Engineer: The target is an XRE family transcriptional regulator from Microbacteriaceae: MTITTAEQWTQYCRMLGENLSTARAARGLSQEQVARAAGLATFTYQKLEKGESNPGSPANPRLHTLVSLALVLNLELATMLPSAALAKA

The starting nanobody is: EVQLVESGGGVVQPGGSLRLSCAASGFTISKYIMAWYRQAAGIERELIASIFQDGSTNYVDSVKGRFTISRDNSENTMYLQMNSLRAEDTGLYYCARISLGSGNKFYWGQGTLVTVSS

Backbone model:
């Protein structure tokens, strides 16, 4: 059930941040625009794109946040999320 | 294997038009975000237009109203219609497949050169 190592979780969060950044850029949206639409502070959203909650600490966004972002980016949640198998690499 | 082959680049005068094509193989283009990127000399590649799985599109401001991205799912080909070309549109144009949630984020073609000069 739980991701087994901190390295695996860190990699997963980095991949999620890359997905968010890529989807946002493809939509032509700034980080501020996405954050505002998803009900997040811009700084909070910027950290998510880096895969962090604080410098050097991996993010752990709530499900509500993830669903809000998927709606803003017009993506299915499953498309936005990295595969759990990718975190094992 | 995934391949993207761009064509349609060339030399054109300011105000002219070109249509770029991106023939895709090894995947179905309607299942992915597809995009055109542009690289001018000494500058990083920049996204200029994208088309999403549902057919919705997006453009950067500098090309909006002049460029149109489209796709033909039956030919598995994406297009970029470029009108009212300007000198600053000169660059190497790349077709890209954007893969969210999988290993390789981007697959790139080799690029097609567009030169806008009088």
């Amino acid at each position: 059930m739980t991701i087994t190592t901190a390295e695996q979780w860190t990699q997963y969060c980095r991949m999620l941040g890359e997905n968010l950044s890529t989807a946002r850029a493809a939509r032509g949206l700034s980080q501020e625009q996405v954050a505002r639409a998803a009900g997040l502070a811009t700084f909070t959203y910027q950290k998510l794109e880096k895969g962090e909650s604080n410098p050097g600490s991996p993010a752990n966004p709530r499900l509500h946040t993830l669903v809000s972002l998927a709606l803003v980016l017009n993506l299915e949640l499953a498309t936005m999320l990295p595969s759990a198998a990718l975190a094992k690499a | 294997e995934v391949q993207l082959v761009e064509s349609g680049g060339g030399v054109v005068q300011p105000g002219g038009s070109l249509r770029l094509s991106c023939a895709a193989s090894g995947f179905t283009i309607s299942k992915y975000i597809m995009a055109w990127y542009r690289q001018a000399a000494g500058i990083e590649r920049e996204l200029i237009a994208s088309i999403f799985q549902d057919g919705s599109t997006n453009y950067v401001d500098s090309v909006k109203g002049r460029f149109t991205i489209s796709r033909d799912n039956s030919e598995n080909t994406m297009y970029l219609q470029m009108n009212s070309l300007r000198a600053e549109d000169t660059g190497l144009y790349y077709c890209a497949r954007i893969s969210l949630g999988s290993g390789n984020k981007f697959y790139w073609g080799q690029g097609t050169l567009v030169t806008v000069s009088s």

Where do they meet?

Analyst: Numbering each chain sequentially, the binder's CDR2 covers target A26, R27 and N74, with framework L47 also against A26. CDR3 meets the target's helical E18, N19 and T22 and loop residue L75. Every structure and outcome here is a computed prediction, not a laboratory measurement.

Engineer: Binder N104 has no stable contact, and F106 grazes target T22. What is the predicted net effect of N104P/F106Y?

Analyst: A large gain in predicted binding, making this mutant the parent sequence. P104 rests against target E18, N19 and T22, Y106 still grazes T22, and binder K105 loses its hydrogen bond to N19. Proline may stiffen the loop against the helix, but neither replacement can be credited alone.

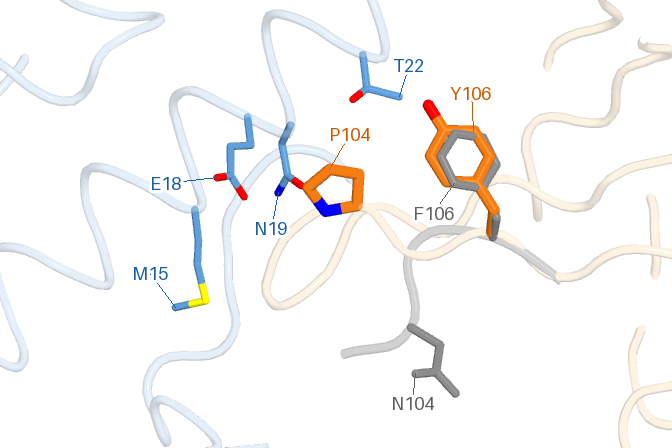
N104P/F106Y near target M15, E18, N19 and T22, with the old binder overlaid on the new pose (old side chains gray, new orange, target blue). These views use one predicted model apiece and draw its polar contacts as dashes; only those that persist from model to model count as bonds in the text.

Engineer: Binder S50 hydrogen-bonds to target A26's backbone, and F52 touches A26, R27 and L75. Briefly, S50W/F52Q and predicted binding?

Analyst: Greatly impaired, with no reliable pose. Crowding at 50, losing the ring at 52, or both could be responsible.

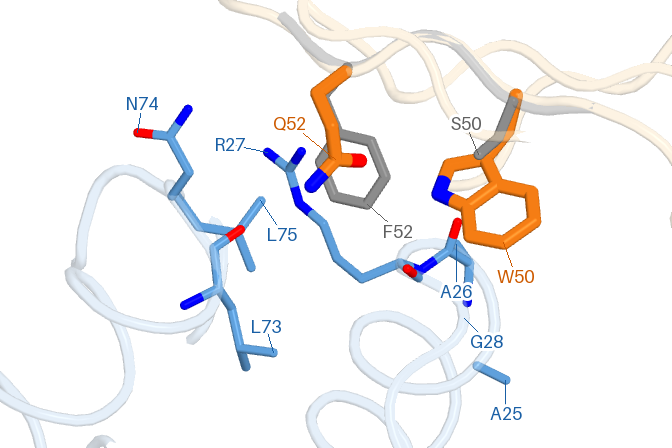
S50W/F52Q overlaid on the earlier pose, near target A26, R27 and L75.

Engineer: Does S50D, replacing that same serine, disrupt association?

Analyst: Yes, predicted association is severely disrupted, and the binder's placement is uncertain. Aspartate cannot donate a hydrogen bond as serine does, and its charge may be costly beside the target backbone.

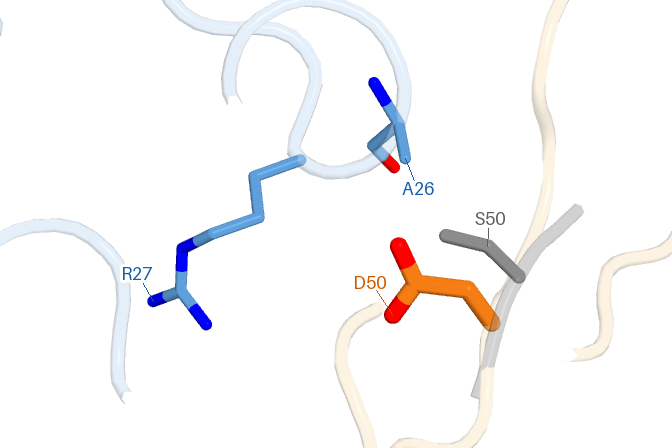
S50D beside target A26 and R27.

Engineer: Binder G101 hydrogen-bonds through its backbone to target N19. Might G101Y make a weaker binder in the prediction?

Analyst: It is predicted to be stronger, in fact, and becomes the parent sequence. Y101 lies against target S83 and hydrogen-bonds with it, including backbone to backbone. Binder L100's backbone now bonds to N19, and S56 to N74. Tyrosine probably helps by anchoring CDR3 to another target loop.

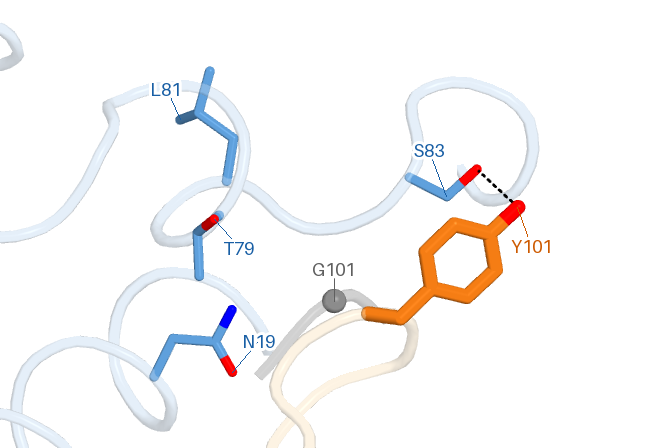
G101Y with target N19, T79, L81 and S83.

Engineer: Besides that backbone bond, binder L100 packs against target N19 and T22. Does L100T cost us anything?

Analyst: Yes, much predicted binding is lost, and no dependable pose emerges. The shorter, more polar threonine probably cannot fill leucine's place against the helix.

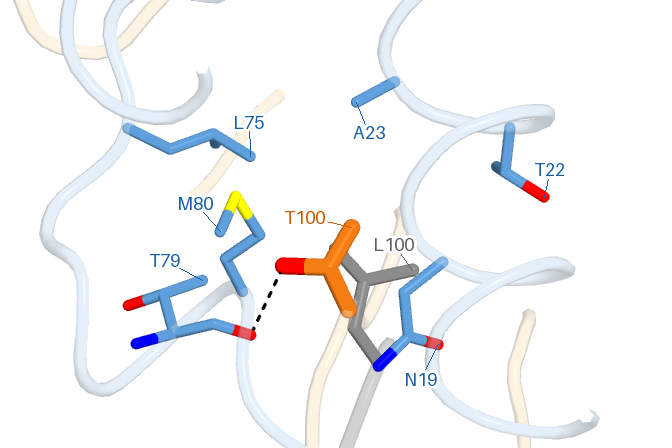
L100T near target N19, T22, A23 and L75.

Engineer: Would S50W alone, removing the hydroxyl that bonds to target A26, be expected to bind less well than the parent sequence?

Analyst: Yes, far less well in the prediction, with no trustworthy placement. Tryptophan is probably too large for a position so near the target backbone.

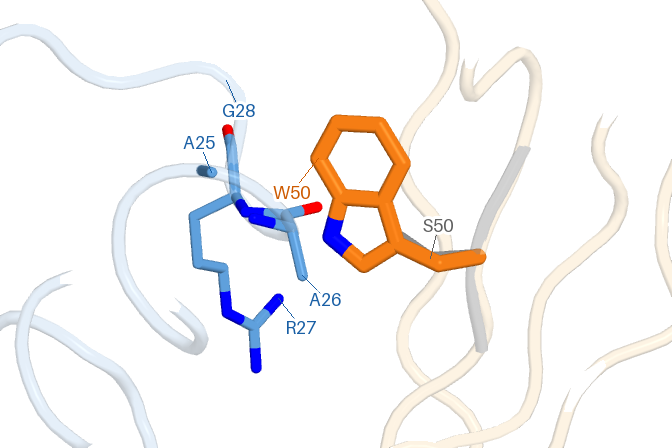
S50W overlaid on the earlier pose, near target A25 through G28.

Engineer: Binder F52 covers target A26, R27 and L75, while Y106 skims T22. What is the net effect of F52R/Y106M?

Analyst: A large loss in predicted binding, leaving the pose unresolved. Arginine might be repelled by target R27, though the methionine could also contribute.

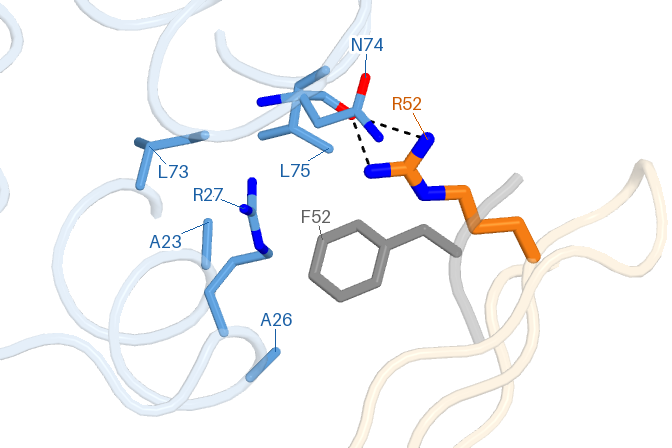
F52R among target A26, R27, N74 and L75.

Engineer: Binder Q53 brushes target L75 and T79, and P104 sits against E18 and T22. Briefly, Q53V/P104Y and binding?

Analyst: Predicted binding suffers badly, and no clear arrangement emerges. Removing proline may loosen CDR3, but that cannot be separated from the valine's effect.

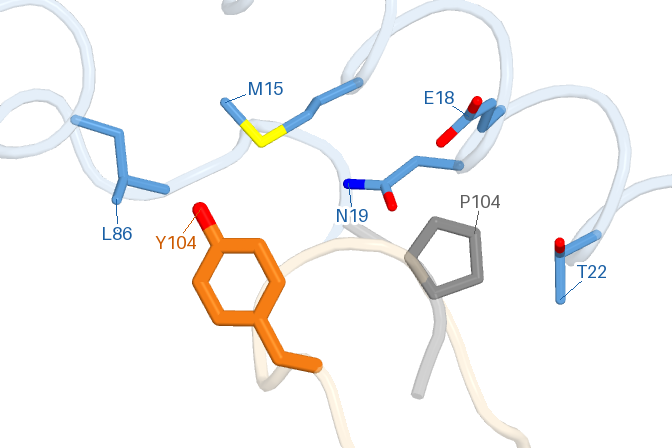
P104Y overlaid on the earlier pose, near target E18, N19 and T22.

Engineer: Does L100F, enlarging the binder's leucine against target N19 and T22, disrupt association?

Analyst: Yes, predicted association falls sharply. Yet F100 keeps those contacts and the backbone bond, and adds target A23 and T79. The contacts don't explain the loss.

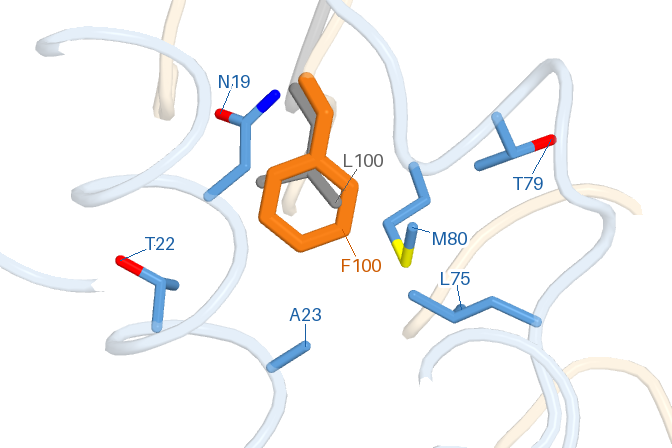
L100F with target N19, T22, A23 and T79.

Engineer: Binder S102 only just reaches target M15 and L86. Might replacing it along with that leucine, as L100F/S102T, weaken predicted binding?

Analyst: Yes, this mutant is predicted to be much weaker, with no credible pose. L100F is already harmful alone, and threonine fails to rescue it.

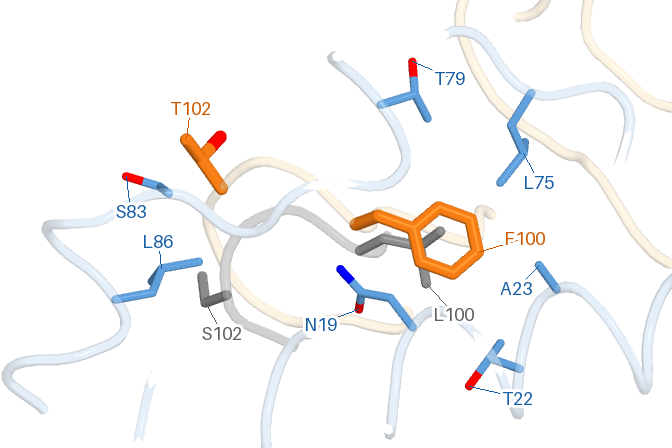
L100F/S102T near target N19, T22, S83 and L86.

Engineer: Binder Y106 has only a glancing contact with target T22. Does Y106N cost anything?

Analyst: Yes, a great deal of predicted binding, and the pose becomes uncertain. So slight a contact doesn't account for that, but perhaps the ring supports CDR3's shape.

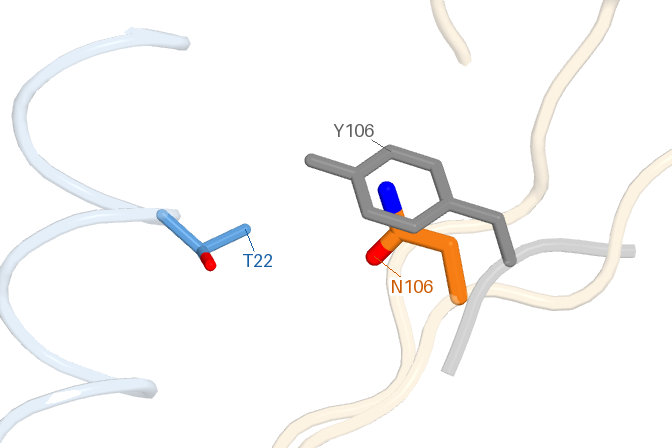
Y106N beside target T22.

Engineer: Binder N58 leans on target R27. Would N58Y be expected to bind less well?

Analyst: No, it is predicted to bind better and becomes the parent sequence. Y58 spans target R27 and G28. Binder F52 gains contact with target N74, while S56 loses its bond there. The ring probably offers arginine and the adjoining loop a broader surface.

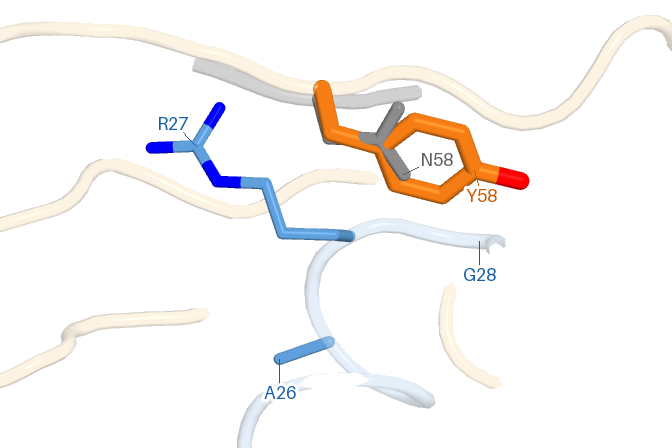
N58Y with target A26, R27 and G28.

Engineer: Binder S56 hydrogen-bonds to target R27. What is the net effect of S56W?

Analyst: A large net loss in predicted binding. W56 touches R27 without the hydrogen bond, and binder F52 loses target N74. Bulk seems a poor substitute for that polar contact.

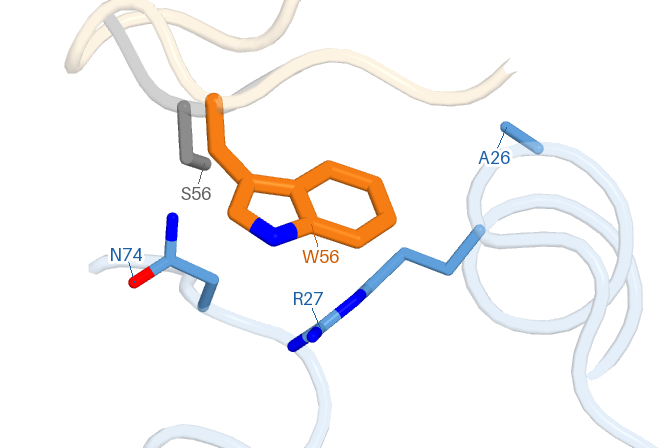
S56W near target A26, R27 and N74.

Engineer: Binder F52 contacts target A26, R27, N74 and L75, and L100 holds N19 and T22. Briefly, F52L/L100P?

Analyst: It greatly impairs predicted binding, with no convincing pose. Proline lacks a backbone NH and may distort CDR3, while leucine offers less surface than phenylalanine. Either could matter.

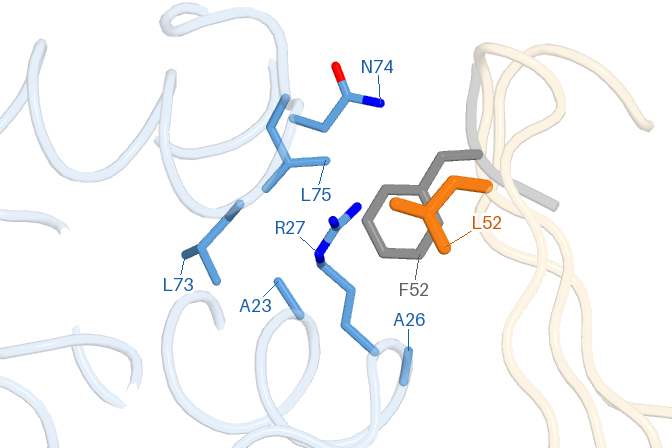
F52L among target A26, R27, N74 and L75.

Engineer: Does F52L/S56Y, replacing that phenylalanine and the serine bonded to target R27, disrupt association?

Analyst: Yes, severely, in the prediction. L52 keeps only target A26 and R27, and Y56 touches R27 without bonding. Binder I33, L47 and Y106 lose target L75, A26 and T22 respectively, suggesting that the pair unsettles the wider interface.

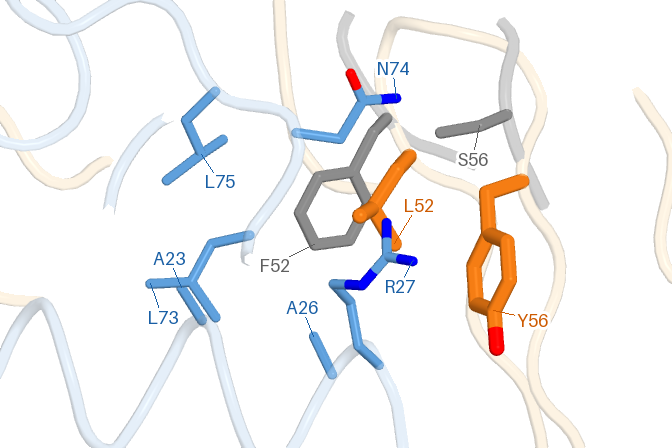
F52L/S56Y near target A26, R27, N74 and L75.

Engineer: Might F52W, a bigger ring on the target patch from A26 and R27 to N74 and L75, weaken predicted binding?

Analyst: Yes, it gives a much weaker predicted binder. W52 retains those contacts and adds target A23, and binder S56 regains its bond to N74. The contacts offer no explanation, though the larger ring may fit awkwardly.

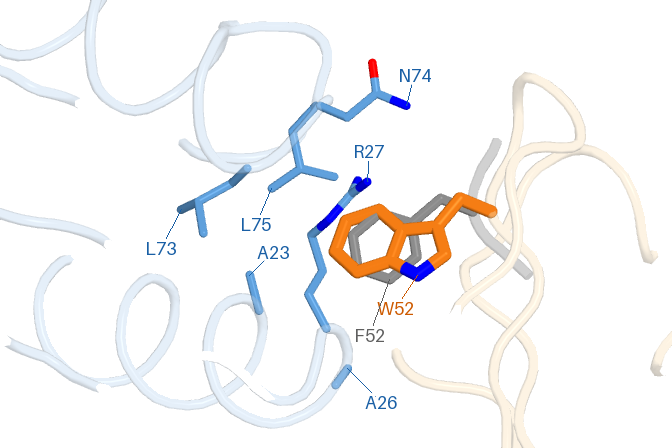
F52W with target A23, A26, R27, N74 and L75.

Engineer: Does S56R cost us anything, given the serine's bond to target R27?

Analyst: Yes, predicted binding drops steeply. R56 touches and hydrogen-bonds to target N74 instead. As with tryptophan and tyrosine, the R27 bond disappears, which may be the shared problem.

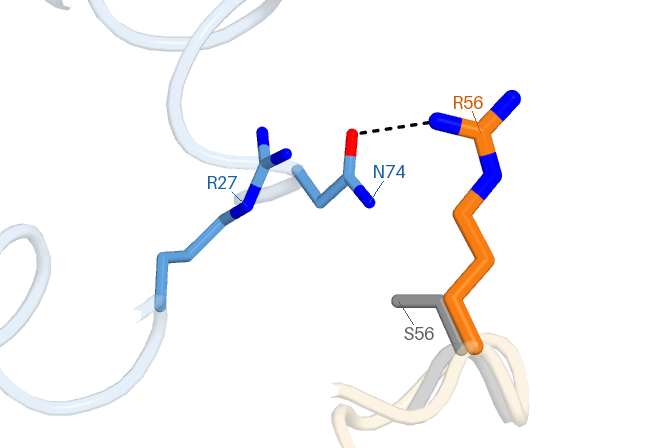
S56R beside target R27 and N74.

Engineer: Binder T57 grazes target R27, and Y58 covers R27 and G28. Would T57V/Y58V be expected to bind less well?

Analyst: Yes, far less well, as modelled. V57 has no lasting contact, V58 reaches only R27, and binder F52 loses target N74. Losing the ring is a plausible cause, although T57V may share the blame.

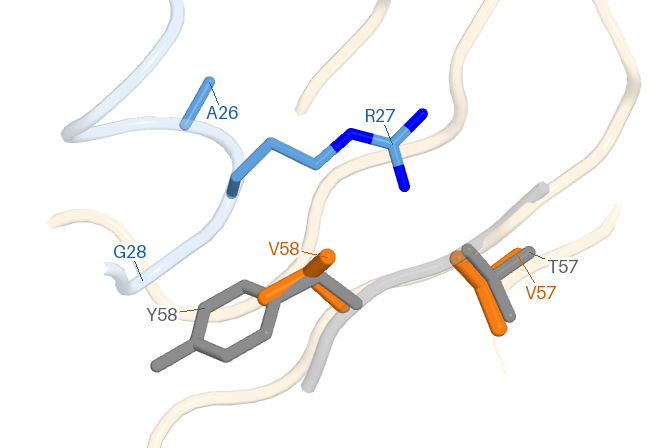
T57V/Y58V near target A26, R27 and G28.

Engineer: Binder Q53 skims target L75 and T79, and P104 rests on E18 and T22. What is the net effect of Q53F/P104Y?

Analyst: A large loss in predicted binding. F53 settles against L75 and T79, binder L100 reaches L75, and K105 bonds to target N19. However, Y104 has no stable contact, binder I33 loses L75, and Y101 loses its hydrogen bonds to target S83. Disturbing CDR3 may outweigh the added packing, but neither replacement is isolated.

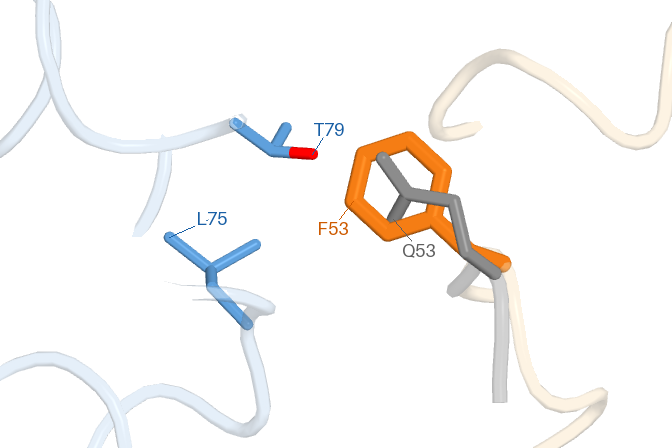
Q53F beside target L75 and T79.

Engineer: Which design comes out best overall?

Analyst: N58Y/G101Y/N104P/F106Y, which has a confidently modelled interface and is predicted to bind far better than the start: EVQLVESGGGVVQPGGSLRLSCAASGFTISKYIMAWYRQAAGIERELIASIFQDGSTYYVDSVKGRFTISRDNSENTMYLQMNSLRAEDTGLYYCARISLYSGPKYYWGQGTLVTVSS

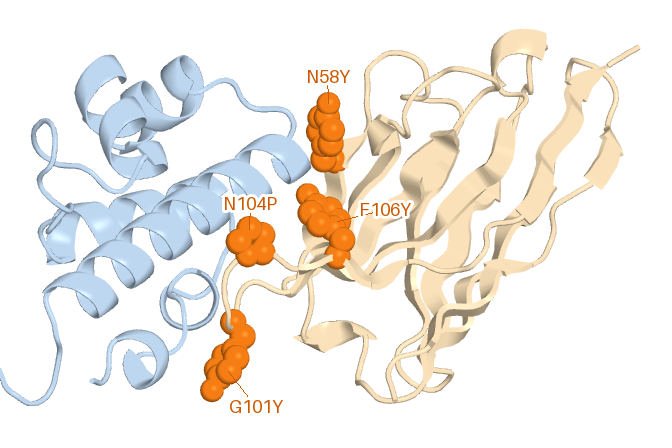
The final complex, with the target pale blue, the binder pale orange and side chains differing from the start as orange spheres.

Engineer: So what does this target want from a binder?

Analyst: In CDR2, the predictions favor small hydrogen-bonding side chains beside aromatic rings: S50 bonded to target A26's backbone, S56 bonded to R27, F52 across A26, R27, N74 and L75, and Y58 over R27 and G28. Binder I33, L47 and D54 also contact the target, though no mutant probes them.

In CDR3, they favor L100 against target N19 and T22, Y101 at S83, and P104 together with Y106 along the helix around T22.

They disfavor bulk or negative charge at binder position 50, large side chains at 56, and asparagine at 106. Every mutant replacing F52, L100 or P104 fares much worse, even when it touches more of the target, so fit appears to matter more than added contact.